Student: Which surface does this nanobody cover on its target, a PrcB family protease complex subunit from a Rhodospirillaceae bacterium?

Target sequence: MAEPVGTSPQVAQATPMTGPVPRIDDRFTWSGQQSAAFNDMFVTAREERGWRLLWQLVGEDPPGPLPEEAMAVAVFLGARPTAGYQVTITDVLESPDEITVQYRETPPAPGATTAQILTAPYVVELVPLSSLPVSFDTDG

Starting nanobody: QVQLVESGGGLVQAEGSLRLSCLVSGDLINPYLMGWYRQAPGKQREFVARIDDDGSTKYADSVRGRFTISKDNSKKTLYLQMGSLQPEDTAVYYCRLDDLIQYWGQGTQVTVSS

Modelled complex:
Amino acid sequence: MAEPVGTSPQVAQATPMTGPVPRIDDRFTWSGQQSAAFNDMFVTAREERGWRLLWQLVGEDPPGPLPEEAMAVAVFLGARPTAGYQVTITDVLESPDEITVQYRETPPAPGATTAQILTAPYVVELVPLSSLPVSFDTDG
Amino acid sequence: QVQLVESGGGLVQAEGSLRLSCLVSGDLINPYLMGWYRQAPGKQREFVARIDDDGSTKYADSVRGRFTISKDNSKKTLYLQMGSLQPEDTAVYYCRLDDLIQYWGQGTQVTVSS
């Protein structure tokens, strides 16, 4: 599934989400290079069923129940030809009309020695629960 | 598995009308939002209209009063009725659906000539 280039029109009004970051065992973000999902996708899970399905896409058991008043946002990059690709969520911003998740793909350093295997990098992050639509934009 | 396929684009003269359709196929879990975005050459993609699962709608200021979003759940189809079209409406129009996964269509070209 091809994604159009995504840029939110609400840049000028966005500020960091306020309030405490929801956590499981003192963590709010999980990432890796070996998810079970080889297509690029954006995921928002607002309740326990969606949270469990999100972890099936990762290919691991959830770290625990989804905390009260939390939702998860996730970026799956899809297949990459080698190890060394990473994805991070760099900011989560709120405006009156939407939540914007900014993410960044980091390829392996030029000249780095990487395992020549297919990988599927992902990142999952807990944020305060919101009913606003979620947009996913690259920050660079 | 889930796919969005846009149709109904084309070439139209200014002040004309088009109706875009977005057919949704595949199994959805709990869809809560559908919408239209557009991208003109050399520009960033911009929001056009959305409709929530309760039927509430929102429009970009540039299209309010000229465009109408609607859906037909029995046909699994989202529509965008576009009226009073202007050359600045020329763009590729994309359908978006938010379920657990955010889905995007491949787009349909709308070209408005003067």

Tutor: It covers the target's strands Met41 to Ala45 and Val134 to Phe136, a helix carrying Arg49, Gly50 and Leu53, and loop residues including Arg46, Asp97 and Pro133. Numbering is sequential along each chain, with no antibody scheme. All structures and binding effects here are computed predictions, and none is a measurement.

Student: Take the binder replacements L100Y and Y103L, both in CDR3. What do the old residues touch?

Tutor: Leu100 rests against the target's Val43, Ala45, Gly50 and Leu53, and its backbone hydrogen-bonds to that of target Thr44. Tyr103 has no consistent contact. The mutant is predicted to be strongly deleterious, with no reliable binding pose. Tyrosine may be too bulky between strand and helix, but either replacement could be responsible.

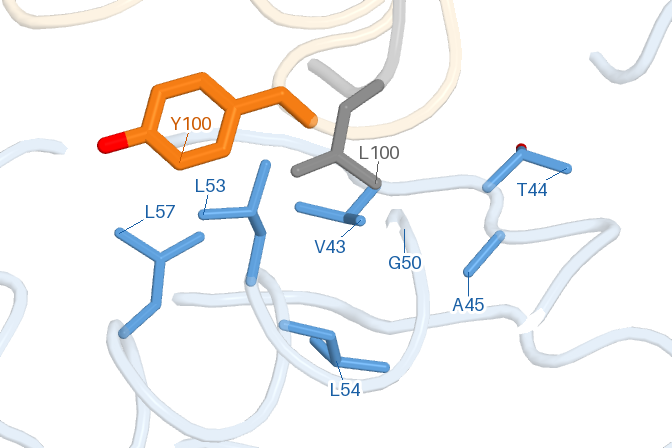
L100Y beside target Val43, Ala45, Gly50 and Leu53, with the old side chain gray, the new one orange and target residues blue. The close-ups each come from a single predicted structure, whose polar contacts are dashed; the description keeps to bonds found in a majority of the models.

Student: What about R96L with Y103H?

Tutor: Binder Arg96 hydrogen-bonds to the backbone of target Val134, while Tyr103 has no regular partner. This pair is predicted to be highly deleterious, and its placement is uncertain. Leucine's side chain cannot make that bond, a plausible cost, though the histidine may also matter.

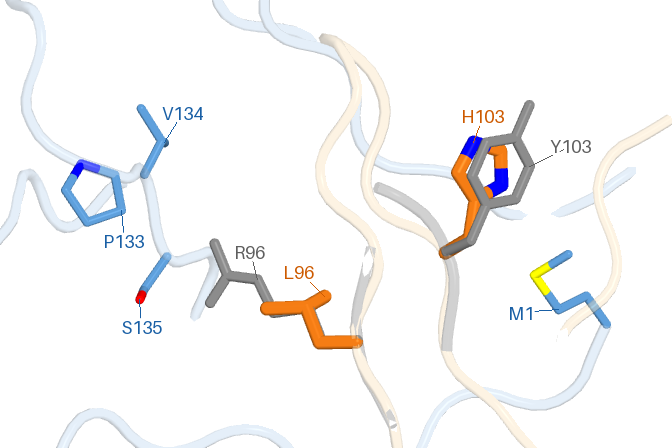
R96L and Y103H, laid onto the earlier design's pose, near target Met1, Pro133, Val134 and Ser135.

Student: In CDR1, binder Leu33 lies against target Pro133. How does L33I fare?

Tutor: It is predicted to be severely deleterious, leaving no trustworthy model of the complex. Isoleucine is just as hydrophobic but branches closer to the backbone, so shape probably matters here.

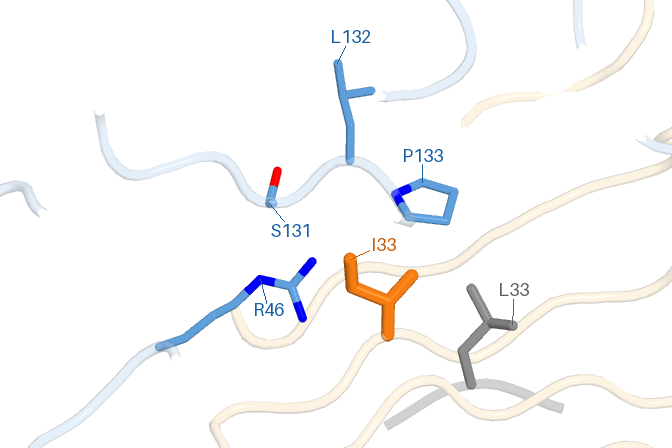
L33I with target Arg46, Ser131, Leu132 and Pro133.

Student: And Y32R together with I101F?

Tutor: Binder Tyr32 leans on target Arg46 and hydrogen-bonds to it, and binder Ile101 touches target Met41. The combination is predicted to be strongly deleterious. Without a dependable pose, I can only suggest that arginine fits poorly beside Arg46, or that the ring at 101 crowds the strand.

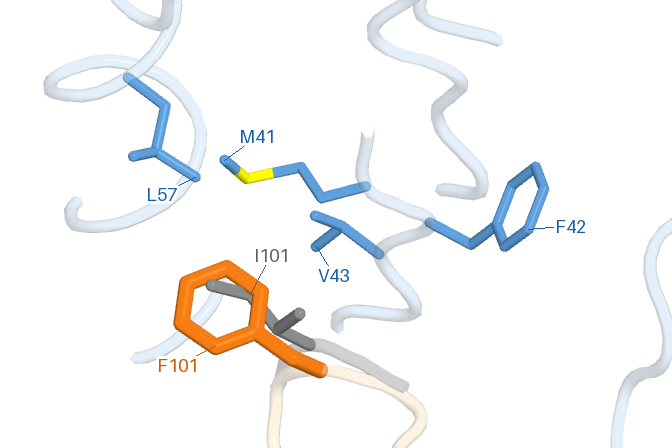
I101F with target Met41, Phe42, Val43 and Leu57.

Student: Suppose the binder's Leu33, on target Pro133, is replaced through L33E.

Tutor: That is predicted to be highly deleterious, and no convincing pose emerges. A carboxylate is costly to strip of water and is likely a poor partner for proline's nonpolar ring.

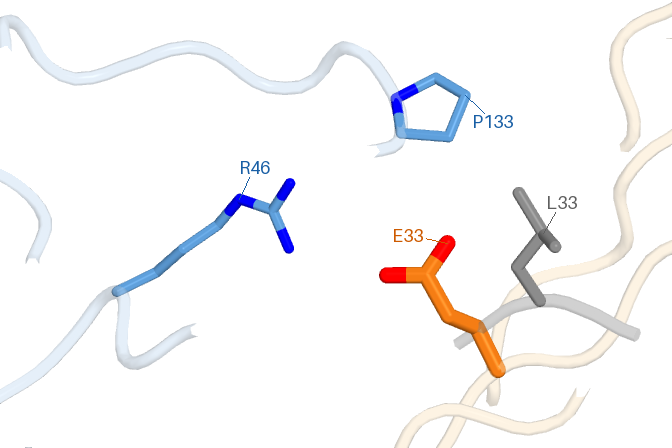
L33E near target Arg46 and Pro133.

Student: How about L100M with Y103L?

Tutor: Binder Leu100 sits between the target's Val43 and Leu53, and Tyr103 lacks a lasting contact. The mutant is predicted to be severely deleterious, with no reliable pose. Methionine is usually a mild substitute for leucine, which casts some suspicion on position 103, but the two effects cannot be separated here.

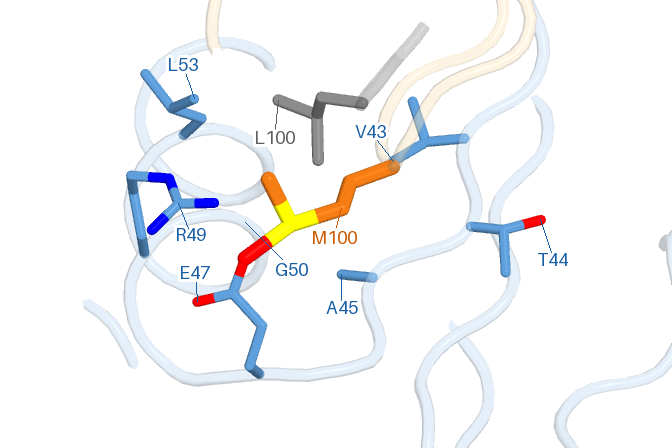
L100M among target Val43, Thr44, Ala45, Gly50 and Leu53.

Student: Then what does Y103T do alone, given that binder Tyr103 has no consistent target contact?

Tutor: It is predicted to be strongly deleterious, and the pose becomes uncertain. The contacts do not explain this; perhaps tyrosine supports the conformation of CDR3. It also means that mutants altering Tyr103 are weak evidence against their other replacements.

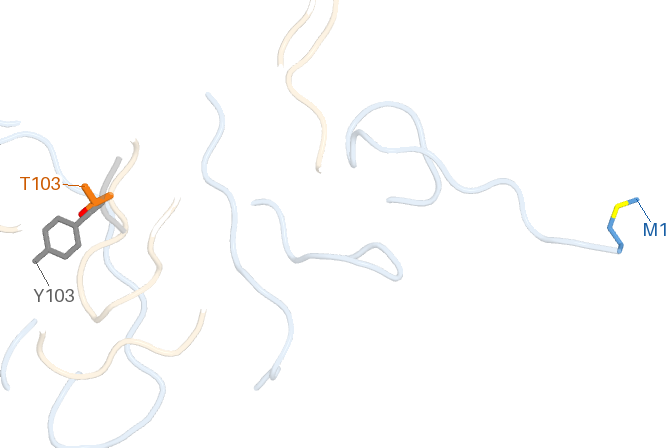
Y103T with target Met1.

Student: What happens with I29S and L100D?

Tutor: Binder Ile29 lies on the target helix at Arg49 and Leu53, and Leu100 also reaches Leu53. Together these replacements are predicted to be highly deleterious, giving no credible pose. Both remove hydrophobic cover from the helix, and aspartate could bury a charge, though neither is isolated.

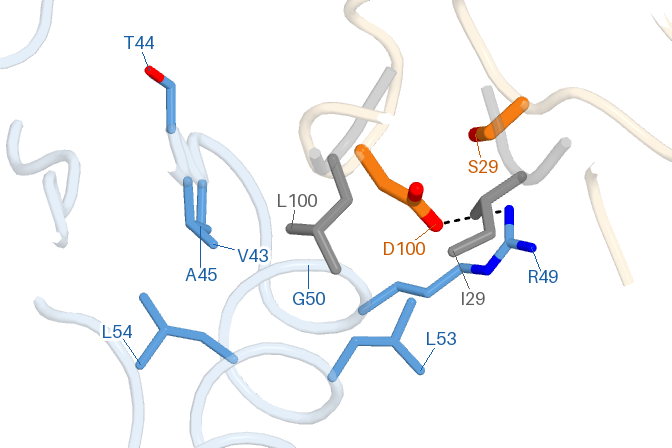
L100D and I29S with target Val43, Ala45, Arg49, Gly50 and Leu53.

Student: And D98T with L100F?

Tutor: Binder Asp98 only grazes target Val134, while Leu100 occupies the space by target Ala45 and Gly50. This mutant is predicted to be severely deleterious, with no dependable placement. The ring may be too large, or losing aspartate may alter the loop.

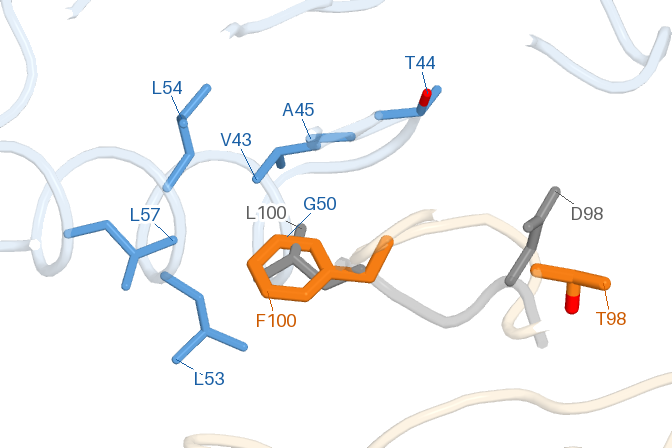
L100F and D98T with target Val43, Ala45, Gly50, Leu53 and Leu57.

Student: What about I101F by itself, where the binder's isoleucine touches target Met41?

Tutor: It is predicted to be plainly deleterious. Phenylalanine reaches the target's Met41, Val43 and Leu57, but binder Gln102 loses its backbone hydrogen bond to target Phe42. Binder Leu100 also leaves target Leu53, and binder Lys58 stops packing against target Asp97. The ring seems to gain contacts by displacing its neighbours. The earlier pairing with Y32R fared worse still, suggesting that the arginine adds its own cost.

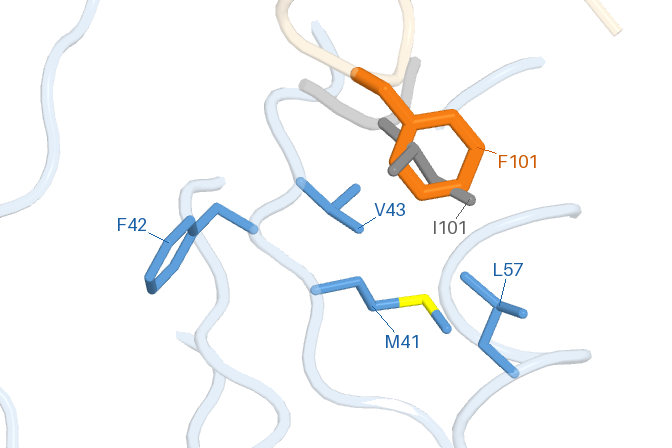
I101F beside target Met41, Phe42, Val43 and Leu57.

Student: How does L100R with Y103W fare?

Tutor: Binder Leu100 covers the nonpolar patch around target Val43 and Leu53; Tyr103 has no fixed partner. The pair is predicted to be strongly deleterious, and no reliable pose results. A long, charged arginine probably suits that patch poorly, but replacing Tyr103 could be enough.

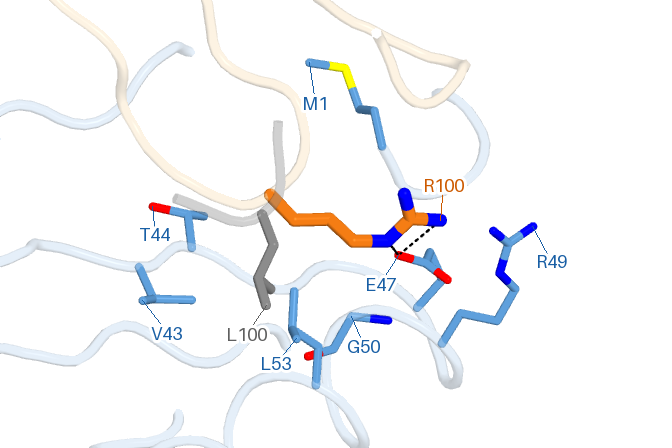
L100R near target Val43, Glu47, Arg49, Gly50 and Leu53.

Student: Consider D99S with I101F.

Tutor: Binder Asp99 brushes target Thr44, and Ile101 rests on target Met41. The mutant is predicted to be clearly deleterious. Serine skims the target's Thr44 and Arg46, phenylalanine meets its Met41 and Val43, and the nanobody shifts. Binder Pro31, Phe47 and Lys58 gain contacts with target Glu47, Asp97 and Pro96, respectively. However, binder Ile29 leaves target Arg49, and binder Tyr32 lets go of target Arg46. Serine apparently does not offset the ring's cost.

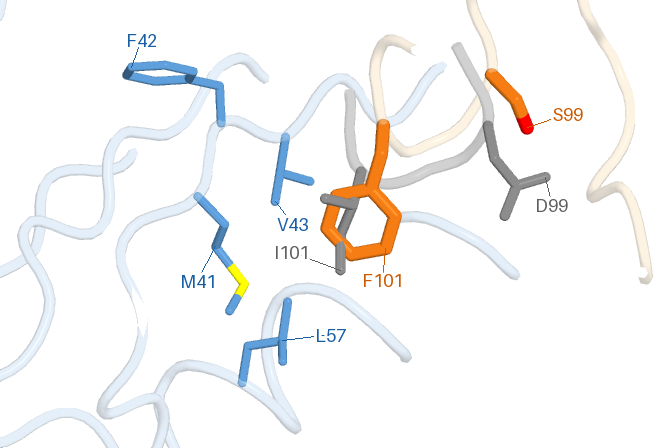
I101F and D99S with target Met41, Phe42, Val43 and Leu57.

Student: What does L100N do to the binder leucine lying against target Val43, Ala45, Gly50 and Leu53?

Tutor: It is predicted to be beneficial, and becomes the best design so far. Asparagine keeps the backbone pairing with target Thr44 and the contact with Leu53, and adds hydrogen bonds to the target's Thr44 backbone and Glu47. Being neutral and close to leucine in size, it plausibly fits the same space while trading some packing for polar bonds.

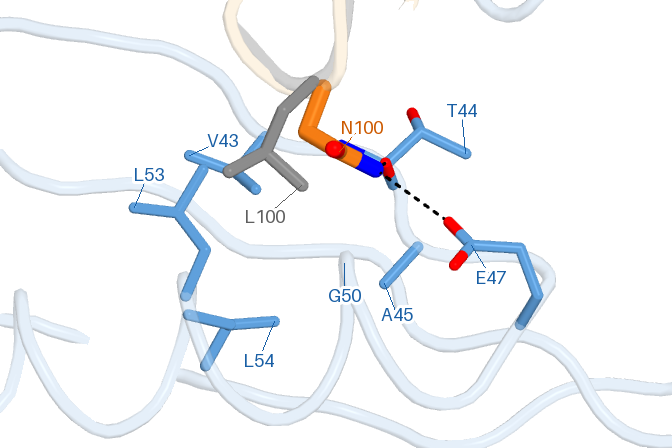
L100N with target Val43, Thr44, Ala45, Glu47 and Leu53.

Student: On that design, what about Y32K with L33F?

Tutor: Binder Tyr32 lies against target Arg46 and hydrogen-bonds to it, while Leu33 contacts target Pro133. This pair is predicted to be beneficial, so it joins Asn100 in the best design so far. The pose shifts; lysine touches Arg46 without the hydrogen bond, and phenylalanine sits on Pro133. Aromatic rings often stack well on proline, which could explain the gain, but neither replacement can be credited alone.

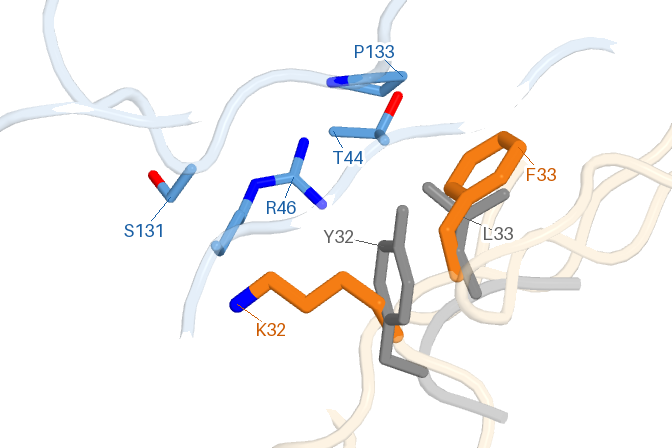
Y32K and L33F with target Thr44, Arg46, Ser131 and Pro133.

Student: Building on that, how do P31V and N100L fare?

Tutor: Binder Pro31 has no consistent contact. Asn100 bonds to target Thr44 and touches Leu53, though its bond to Glu47 is no longer seen. The mutant is predicted to be beneficial, and both replacements are kept. Valine has no regular partner either, while leucine regains the target's Val43, Ala45 and Gly50.

The pose moves again. Binder Ile29 gains target Leu53, and binder Lys32 reaches target Ser131, albeit near the like charge of Arg46. Binder Arg50 loses a hydrogen bond to the backbone of target Asp97. Replacing proline may relax CDR1, or leucine may suit the altered pose better; their contributions are not separated.

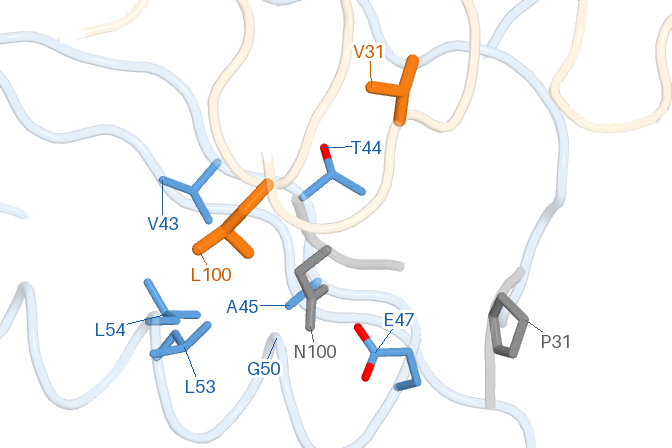
N100L and P31V with target Val43, Thr44, Ala45, Gly50 and Leu53.

Student: Which design is best overall?

Tutor: That last mutant, which carries P31V, Y32K and L33F, with leucine restored at 100. It is predicted to bind far better than the starting nanobody, and its interface is modelled with confidence.

Final nanobody: QVQLVESGGGLVQAEGSLRLSCLVSGDLINVKFMGWYRQAPGKQREFVARIDDDGSTKYADSVRGRFTISKDNSKKTLYLQMGSLQPEDTAVYYCRLDDLIQYWGQGTQVTVSS

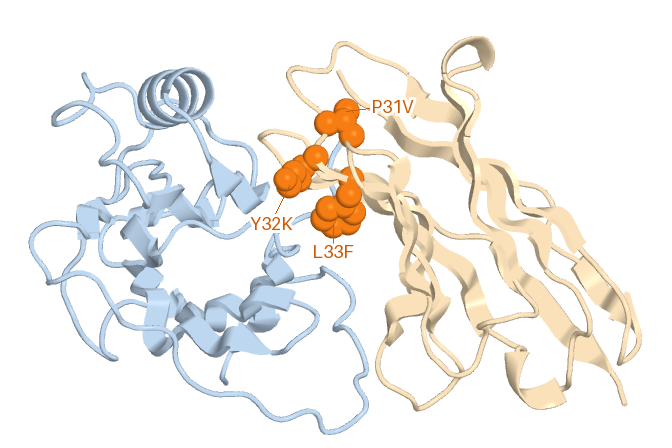
The whole final complex, with the target pale blue, the binder pale orange and side chains that differ from the start as orange spheres.

Student: So what does this target want from a binder?

Tutor: The predictions favor a CDR3 that pairs its backbone with the target strand, binder 100 with target Thr44 and binder Gln102 with target Phe42. Binder Arg96 and Gln102 also hydrogen-bond to the backbone of target Val134. Position 100 suits a medium-sized, uncharged side chain, leucine or asparagine depending on context, and 101 prefers isoleucine to phenylalanine against target Met41.

Around that core, they favor binder Ile29 on the target helix, Phe33 and Arg50 on target Pro133, and Lys58 in a salt bridge with target Asp97. Val31 and Lys32 are supported only in combination with other replacements.

They argue against isoleucine or glutamate at binder position 33, and against replacing Tyr103, despite its lack of steady contact. Aromatic or charged residues at 100 also look risky, though each appears only alongside another replacement.